# Side-chain substitutions in an antibody Fv against ribosomal protein uL30

The target was bacterial large ribosomal subunit protein uL30: MAEKKKSKLKITLVKSLIGRPETQRRTVRALGLTRMHQTVEQNDVPQIRGMVNRIRHLVKVEEA

The starting Fv, numbered sequentially along each chain, was: VH: EVQLQQSGAELVRPGASVKLSCTASGFTFTSHSIHWVKQRPEQGLEWIGRILPKNGNTRYAPKFQDKATITADTSSNTAYLQLSSLTSEDTAVYYCTRYSSNLIFVLDYWGQGTTLTVSS VL: DIQMTQTTSSLSASLGDRVTISCRASQDISKLLNWYQQKPDGTVKLLIYYASDLASGVPSRFSGSGSGTDYSLTISNLEQEDIATYFCQQMYSLPYTFGGGTKLEIK

Structure prediction before any mutation:
């Protein structure tokens, strides 16, 4: 079985959470984002894509 | 003015290998992944895989894992798709396409396609 | 793998018509669905992303809708230049998969 690097997403918080619904704030926290301009890496799996899509207006996402 | 210019049509014999090219212009090549897609009339469009030109990292669909090798040359802004051990099943049109940097999970520009014919 | 199904493989309509092309995913794809237009000469362009958002430069007579597993592309006021094959694509789960395409012809 060919071994390849696991796909990752680099997710950066680029918009303020002030005034945002609690569901969006919880999603941001669940992704490990705690401050503006912080970048986290997450496994590129469907659950993470769904979370990122719900907050796509708050983040910048790069494939890694 | 974003463009992905693909190499010309190829006619090759079974068992050979071929390397198709996709040259980018009008954008920062290292800021986007480049994806390859195969099109056949009966099987439609199939995603082959992608490369991150910045670091050379690749992902492949499982069915192409042993068929395709994707590379990139950042000095020439060119991505390559190499197909090995060619058979008639590899006869297809091959597209390169760009992952958007502004929009997540979107392939926003496509090359013109390269026709590969594998024939005895 | 997520199966994408376009049940209508070919569609014939008249200029000025409104047509709707359906696309069904085998599971919820969270609106991570794109629509592409492939012209007869083989050129492909993005029409719709996130199920409903219009790509830059695409005429407003194109629209997309849907959620969960069921999605559609609507073309209002059909024009000659709309002769093409239309593909949906999910980008929710690897490997990315496409619908079988719907070829649109003008009577």
């Amino acid at each position: 079985m060919a071994e390849k690097k696991k796909s990752k997403l680099k997710i950066t918080l680029v918009k303020s959470l002030i005034g945002r619904p609690e569901t969006q704030r919880r999603t941001v926290r669940a992704l490990g984002l705690t401050r503006m301009h912080q970048t986290v890496e997450q496994n590129d799996v469907p659950q993470i894509r769904g979370m990122v899509n719900r907050i796509r207006h708050l983040v910048k996402v790069e494939e890694a | 003015e974003v463009q992905l210019q693909q190499s010309g049509a190829e006619l090759v014999r079974p068992g050979a290998s071929v390397k198709l090219s996709c040259t980018a212009s009008g954008f920062t090549f290292t800021s986007h992944s480049i994806h390859w897609v195969k099109q056949r009339p009966e099987q439609g469009l199939e995603w082959i895989g992608r490369i991150l030109p910045k670091n050379g990292n690749t992902r492949y669909a499982p069915k192409f894992q042993d068929k395709a090798t994707i590379t990139a040359d950042t000095s020439s802004n060119t991505a390559y798709l190499q197909l090995s051990s060619l058979t008639s099943e590899d006869t297809a049109v091959y597209y390169c396409t760009r992952y958007s940097s502004n929009l997540i999970f979107v392939l926003d520009y496509w090359g013109q396609g390269t026709t590969l014919t594998v024939s005895s | 793998d997520i199966q994408m199904t376009q049940t209508t493989s070919s569609l014939s309509a008249s200029l000025g018509d409104r047509v709707t092309i359906s696309c069904r995913a085998s599971q919820d794809i969270s609106k991570l669905l794109n629509w592409y237009q492939q012209k007869p000469d083989g050129t492909v362009k993005l029409l719709i992303y996130y199920a409903s958002d219009l790509a830059s430069g695409v005429p407003s007579r194109f629209s997309g809708s849907g959620s969960g597993t069921d999605y559609s592309l609507t073309i209002s006021n059909l024009e000659q230049e709309d002769i093409a094959t239309y593909f949906c694509q999910q980008m929710y789960s690897l490997p990315y998969t496409f619908g079988g395409g719907t070829k649109l012809e003008i009577k």

All structures and outcomes were computed predictions, and nothing was measured in the laboratory.

## 1. VH I104E and VL L94T

VH Ile104, in CDR-H3, lay against target Val52, Arg56 and Val61, while VL Leu94, in CDR-L3, grazed target Ser7 and Asp44. The variant carrying I104E and L94T was predicted to fall far short of the starting design in binding. It could not be placed reliably on the target, so its contacts were unknown. A carboxylate would plausibly be costly to bury against two valines, although L94T may have contributed.

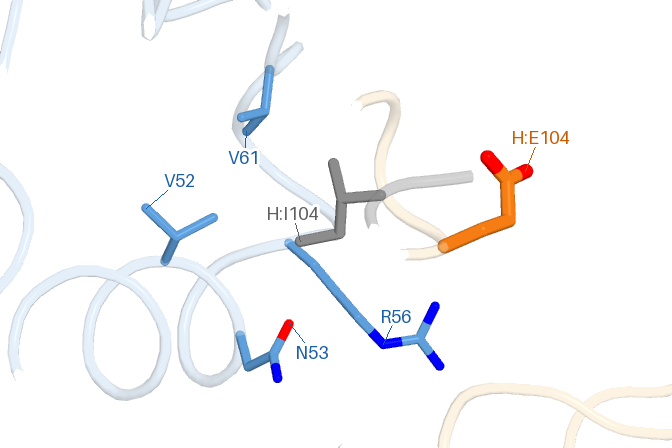
VH I104E is shown with target Val52, Asn53, Arg56 and Val61, with the old side chain gray, the new one orange and target residues blue. Each close-up shows one of several predicted models, with close polar atoms joined by dashes; the text goes by what most predictions agree on, which may be fewer bonds.

## 2. VH Y99S and VL K31N

VH Tyr99, in CDR-H3, rested on target Glu63, and VL Lys31, in CDR-L1, had no persistent contact. Evaluation of Y99S with K31N suggested better binding, and this variant became the working design. Ser99 made no lasting contact, and Asn31 only brushed target Asn53. These contacts did not explain the gain, though removing a lysine near an arginine-bearing target helix may have helped.

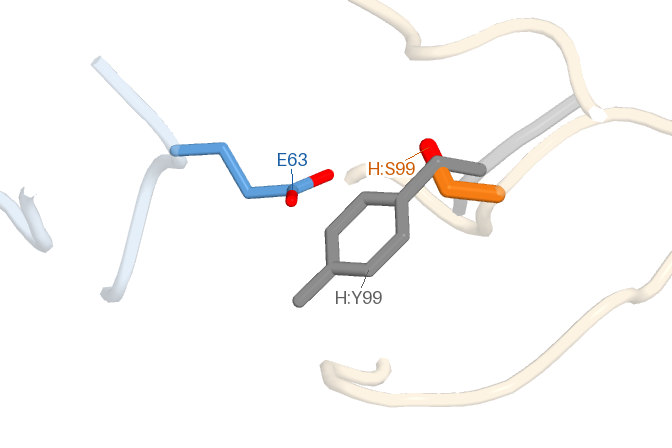
VH Y99S is shown with target Glu63.

## 3. VH S33D and VH N55G

VH Ser33, in CDR-H1, hydrogen-bonded to target Glu63, and VH Asn55, in CDR-H2, skimmed target Ala64. Carrying S33D and N55G, the Fv was predicted to bind far worse than the working design. Asp33 sat close to Glu63, Gly55 had no stable contact, and VH Arg50 lost its hydrogen bond to target Ser7. Repulsion between the two carboxylates was the likeliest cause.

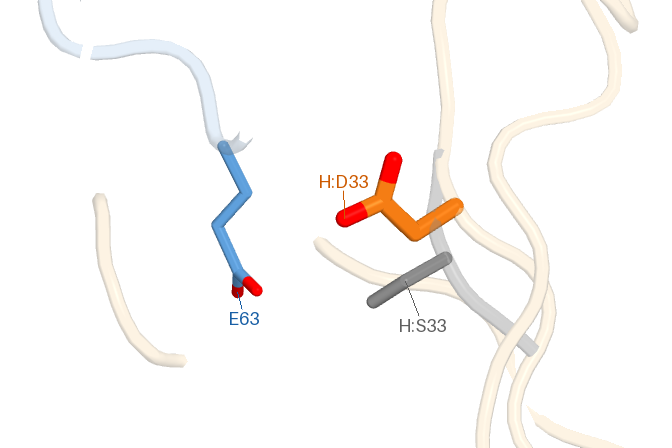
VH S33D is shown with target Glu63.

## 4. VH S101M and VL Y92W

VH Ser101, in CDR-H3, lightly touched target Val61, and VL Tyr92, in CDR-L3, packed against target Pro46. Benchmarked against the working design, the S101M and Y92W variant ranked far lower for predicted binding. Met101 still only grazed Val61, Trp92 covered both Pro46 and target Gly50, and VH Ile104 reached target Glu63. The added contact left the loss unexplained, although either larger side chain might have fitted poorly.

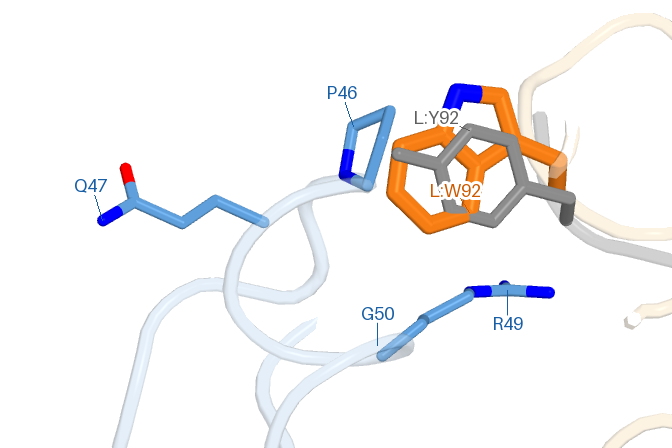
VL Y92W is shown with target Pro46, Gln47, Arg49 and Gly50.

## 5. VH S33R, VH R59K and VL L32F

VH Ser33 bonded to target Glu63, while VH Arg59, in CDR-H2, hydrogen-bonded to target Ser7 near target Lys4. VL Leu32, in CDR-L1, lay across target Arg49 and Asn53. The Fv with S33R, R59K and L32F greatly underperformed the working design in predicted binding.

Arg33 formed a salt bridge with Glu63, but Lys59 gave up Ser7 and approached the like charge of target Lys5, and Phe32 retained only Arg49. The Fv shifted, gaining CDR-H3 contacts with target Arg56 and Val61 while CDR-H2 lost its hold on Ser7 and its packing on Glu63 and Ala64. The new salt bridge apparently could not offset this disruption.

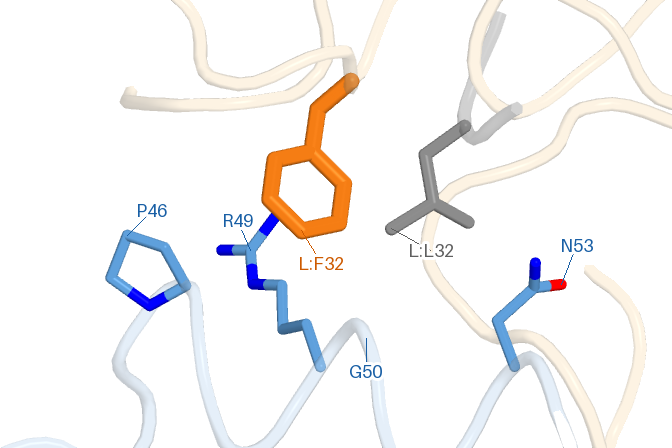
VL L32F is shown with target Pro46, Arg49, Gly50 and Asn53.

## 6. VH S33A and VL M91N

VH Ser33 bonded to target Glu63, and VL Met91, in CDR-L3, made a backbone hydrogen bond to target Arg49. Assessment of S33A with M91N suggested essentially unchanged binding, and neither was retained. Ala33 merely brushed Glu63, VH Phe105 gained contact with that residue, and Asn91 preserved the backbone bond. The serine hydroxyl therefore seemed dispensable, provided that its replacement was small and neutral.

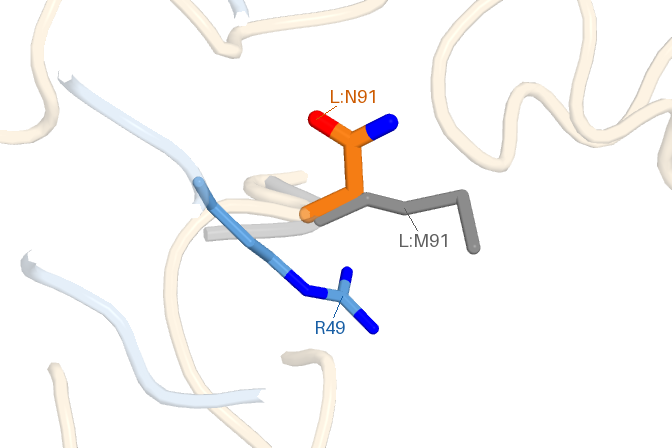
VL M91N is shown with target Arg49.

## 7. VL L32T, VL D53Y and VL Y92P

VL Leu32 contacted target Arg49 and Asn53, VL Asp53 in CDR-L2 formed a salt bridge with target Arg56, and VL Tyr92 covered target Pro46. With L32T, D53Y and Y92P, the Fv was expected to bind far worse than the working design. Thr32 kept only Asn53, Tyr53 scarcely reached Arg56, and Pro92 grazed Pro46 and Arg49. All three positions loosened their hold on the target helix, so the loss could not be assigned to one.

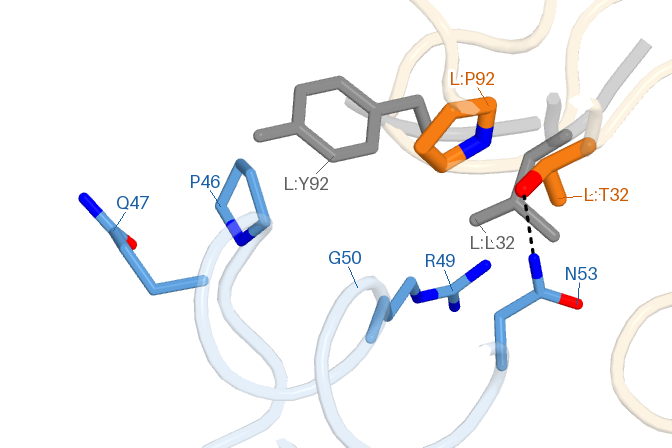
VL Y92P and L32T are shown with target Pro46, Gln47, Arg49, Gly50 and Asn53.

## 8. VL Y50K and VL Y96F

VL Tyr50, in CDR-L2, leaned on target Arg56, and VL Tyr96, in CDR-L3, both packed against and hydrogen-bonded to target Arg49. The Y50K and Y96F variant ranked about level with the working design for predicted binding and was not adopted. Lys50 lay against target Asn53 instead, Phe96 kept the packing without the bond, and VH Ile104 reached target Glu63. At position 96, the ring appeared to matter more than its hydroxyl.

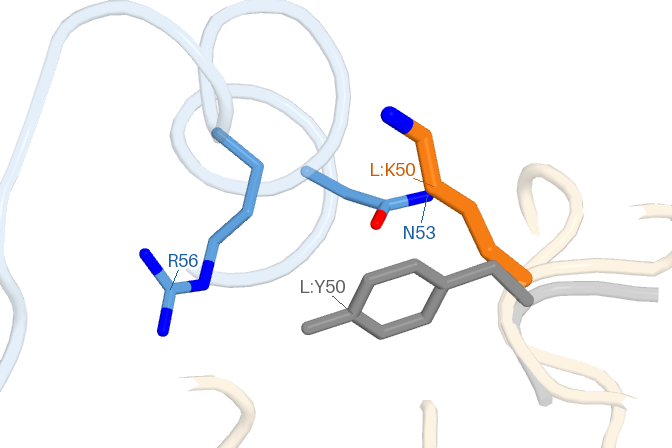
VL Y50K is shown with target Asn53 and Arg56.

## 9. VH F105M and VL S93L

VH Phe105, in CDR-H3, sat against target Leu9 and Arg49, while VL Ser93, in CDR-L3, just reached target Pro46. The variant bearing F105M and S93L trailed the working design by a wide margin in predicted binding. Met105 contacted Arg49 and target Val52 but left Leu9, and Leu93 packed on Pro46. Neighbouring CDR-H3 residues gained contacts with target Leu9, Arg56 and Val61. A flexible methionine may have filled the site less well than a flat ring, though S93L was not tested separately.

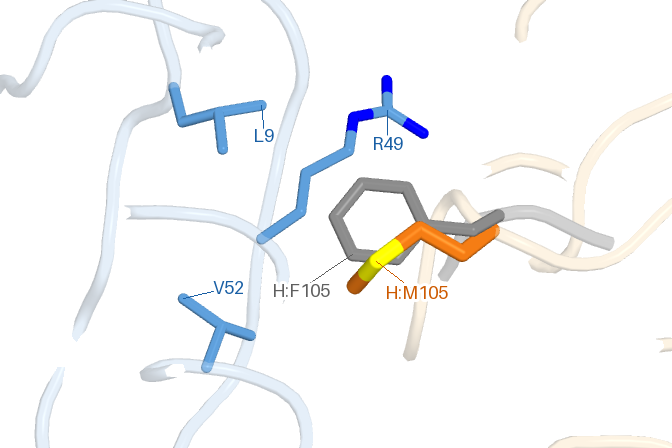
VH F105M is shown with target Leu9, Arg49 and Val52.

## 10. VH L103K, VH I104P and VL L94F

VH Ile104 packed against target Val52 and Val61, whereas VH Leu103 and VL Leu94 had no consistent contact. Evaluation of L103K, I104P and L94F pointed to better binding, and all three entered the working design. Pro104 kept only Val61, Lys103 and Phe94 made no lasting contact, and VH Arg59 lost its bond to target Ser7. The contacts did not account for the improvement. Proline may have stiffened CDR-H3 in a suitable shape while remaining nonpolar.

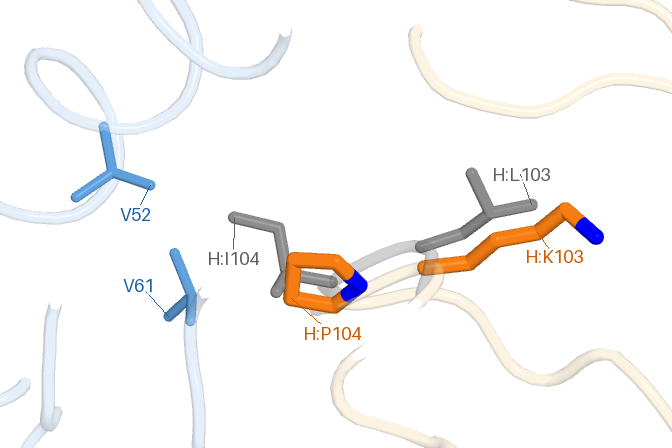
VH I104P and L103K are shown with target Val52 and Val61.

## 11. VH N57E, VH S101V and VH F105Q

VH Asn57, in CDR-H2, brushed target Ala64, VH Ser101 now lay on target Glu62, and VH Phe105 contacted target Leu9, Arg49 and Val52. Carrying N57E, S101V and F105Q, the Fv was predicted to bind much worse than the working design. Glu57 only skimmed target Lys5 to Ser7 and Ala64, Val101 lost contact, and Gln105 retained Arg49 alone. A polar amide probably suited the leucine and valine surface poorly, and both replacements of Phe105 had now abandoned Leu9.

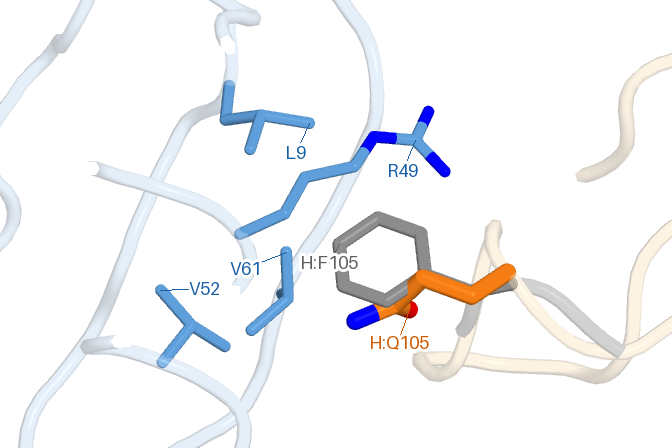
VH F105Q is shown with target Leu9, Arg49, Val52 and Val61.

## 12. VH S101W and VL F94Y

VH Ser101 rested on target Glu62, and VL Phe94 had no persistent contact. Set against the working design, the S101W and F94Y variant ranked lower for predicted binding. Trp101 did not engage the target, and Tyr94 grazed target Asp44, Arg49 and Glu63. As in the preceding variant, VH Asn102 and Pro104 gained contacts with target Lys60 and Glu63, respectively. Every larger residue at position 101 had accompanied a loss, suggesting a preference for serine, although none was tested alone.

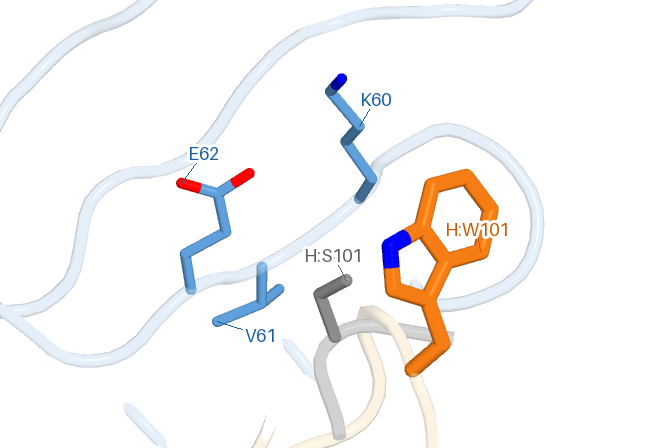
VH S101W is shown with target Lys60, Val61 and Glu62.

## 13. VH N102E and VL M91S

VH Asn102, in CDR-H3, had no regular contact, and VL Met91 bonded to target Arg49 through its backbone. The variant with N102E and M91S outperformed the working design in predicted binding and replaced it. Glu102 made no steady contact, and Ser91 kept the backbone bond. VL Phe94 now packed against Arg49 and VH Arg59 regained target Ser7, while VH Ser33 lost its bond to target Glu63. The smaller serine may have let CDR-L3 settle around Arg49, but a contribution from Glu102 could not be excluded.

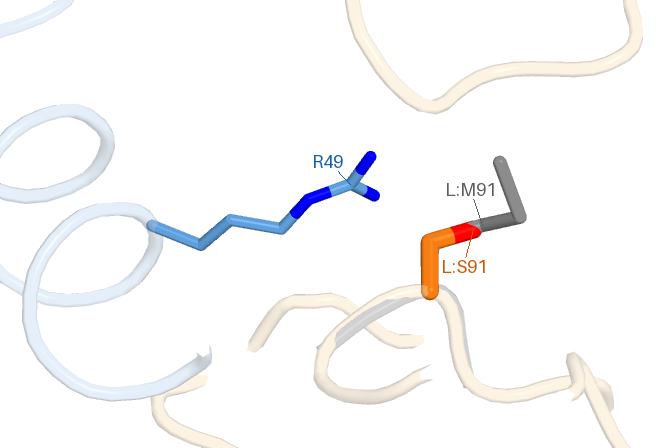
VL M91S is shown with target Arg49.

## 14. VH R50T and VH N55M

VH Arg50, in CDR-H2, formed a salt bridge with target Glu63, and VH Asn55 skimmed target Ala64. Assessment of R50T with N55M suggested poorer binding than the working design. Thr50 lost contact, while Met55 made a backbone hydrogen bond to target Lys5. VH Ser33 regained Glu63, but VH Lys54 lost a salt bridge with target Glu62 and VH Arg59 released target Ser7. Weaker charge pairing with the target's acidic C-terminal strand was a plausible cause.

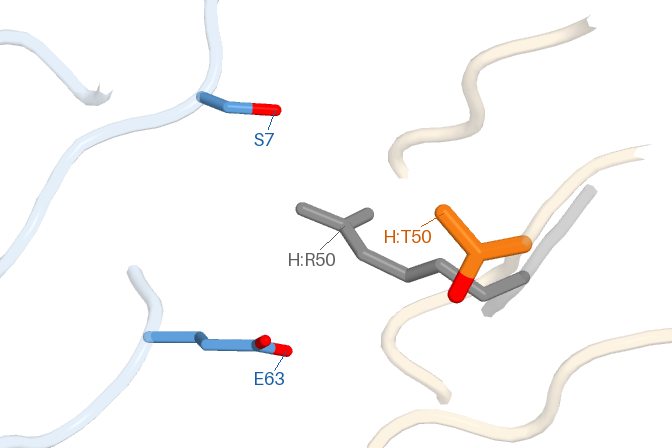
VH R50T is shown with target Ser7 and Glu63.

## 15. VH P104Y and VL N31G

VH Pro104 sat on target Val61, and VL Asn31 brushed target Asn53. Carrying P104Y and N31G, the Fv was predicted to bind much like the working design, which was kept. Tyr104 spread over target Arg56, Lys60 and Val61 and hydrogen-bonded to the backbone of target Val59, while Gly31 still grazed Asn53. Position 104 seemed to accept uncharged residues of quite different sizes, with no evident reward for the extra contact.

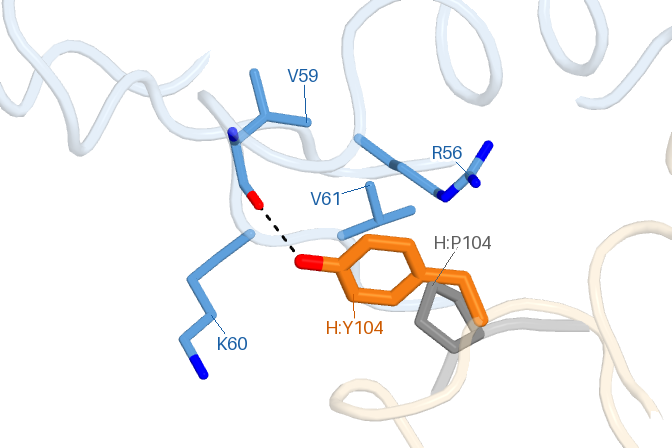
VH P104Y is shown with target Arg56, Val59, Lys60 and Val61.

## 16. VH R50Y, VH L52P and VL F94L

VH Arg50 paired with target Glu63, VH Leu52 in CDR-H2 lay on target Glu63 and Ala64, and VL Phe94 packed against target Arg49. Compared with the working design, the R50Y, L52P and F94L variant ranked lower for predicted binding. Tyr50 bonded to target Ser7 and rested on Glu63, Pro52 kept the leucine's contacts, and Leu94 only grazed Arg49 and nearby residues. VH Ser33 and His35 gained hydrogen bonds to Glu63. These neutral partners may have been inadequate replacements for the salt bridge, though reduced packing on Arg49 could also have mattered.

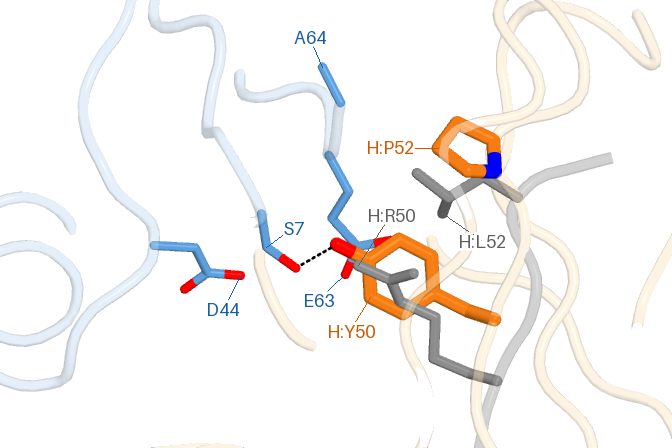
VH R50Y and L52P are shown with target Ser7, Asp44, Glu63 and Ala64.

## 17. VL L32M and VL Y96R

VL Leu32 lay across target Arg49 and Asn53, and VL Tyr96 packed against and bonded to Arg49. The Fv with L32M and Y96R fell far below the working design in predicted binding. Met32 preserved both contacts, but Arg96 placed a positive charge beside Arg49, and VL Ser93 and Phe94 lost their packing on target Pro46 and Arg49, respectively. Repulsion probably unsettled CDR-L3, outweighing a new salt bridge between VH Arg59 and target Asp44.

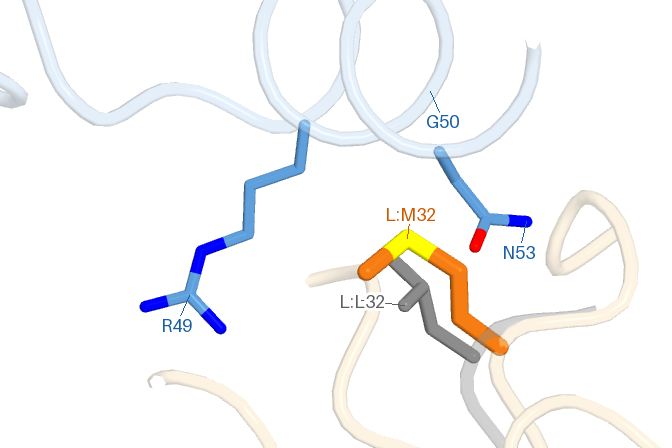
VL L32M is shown with target Arg49, Gly50 and Asn53.

## The final design and the preferences of uL30

The best design was variant 13, which carried VH Y99S, N102E, L103K and I104P with VL K31N, M91S and L94F. Its interface was modelled with confidence, and it was predicted to bind far better than the starting Fv.

Its sequence was: VH: EVQLQQSGAELVRPGASVKLSCTASGFTFTSHSIHWVKQRPEQGLEWIGRILPKNGNTRYAPKFQDKATITADTSSNTAYLQLSSLTSEDTAVYYCTRSSSEKPFVLDYWGQGTTLTVSS VL: DIQMTQTTSSLSASLGDRVTISCRASQDISNLLNWYQQKPDGTVKLLIYYASDLASGVPSRFSGSGSGTDYSLTISNLEQEDIATYFCQQSYSFPYTFGGGTKLEIK

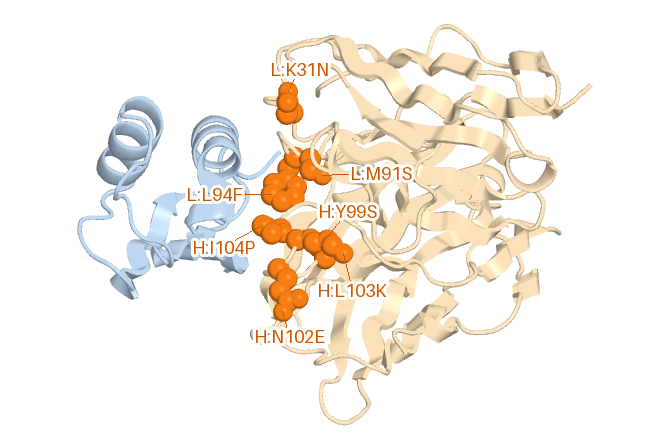
The whole final complex is shown with the target pale blue, the Fv pale orange and the side chains that differ from the start as orange spheres.

Because substitutions were always combined, individual preferences remained inferences. The predictions favored an uncharged, largely aromatic surround for target Arg49, supplied by VH Phe105 and VL Leu32, Phe94 and Tyr96, with a backbone bond from VL Ser91. Phenylalanine also appeared acceptable at VL 96. Along the same helix, they favored keeping VL Tyr92 on target Pro46 and VL Asp53 opposite target Arg56.

On the target's strands, the predictions favored VH Phe105 against Leu9 and an uncharged residue at VH 104 against Val61. Target Glu62 and Glu63 were best served by the positive charges of VH Lys54 and Arg50, with VH Arg59 bonding to target Ser7 and small, neutral residues at VH 33 and 101.

The predictions argued against like charges beside target Arg49 or Glu63, a carboxylate against target Val52 and Val61, and replacing VH Phe105 or VL Leu32. Larger side chains that simply added contacts gave no assurance of better predicted binding.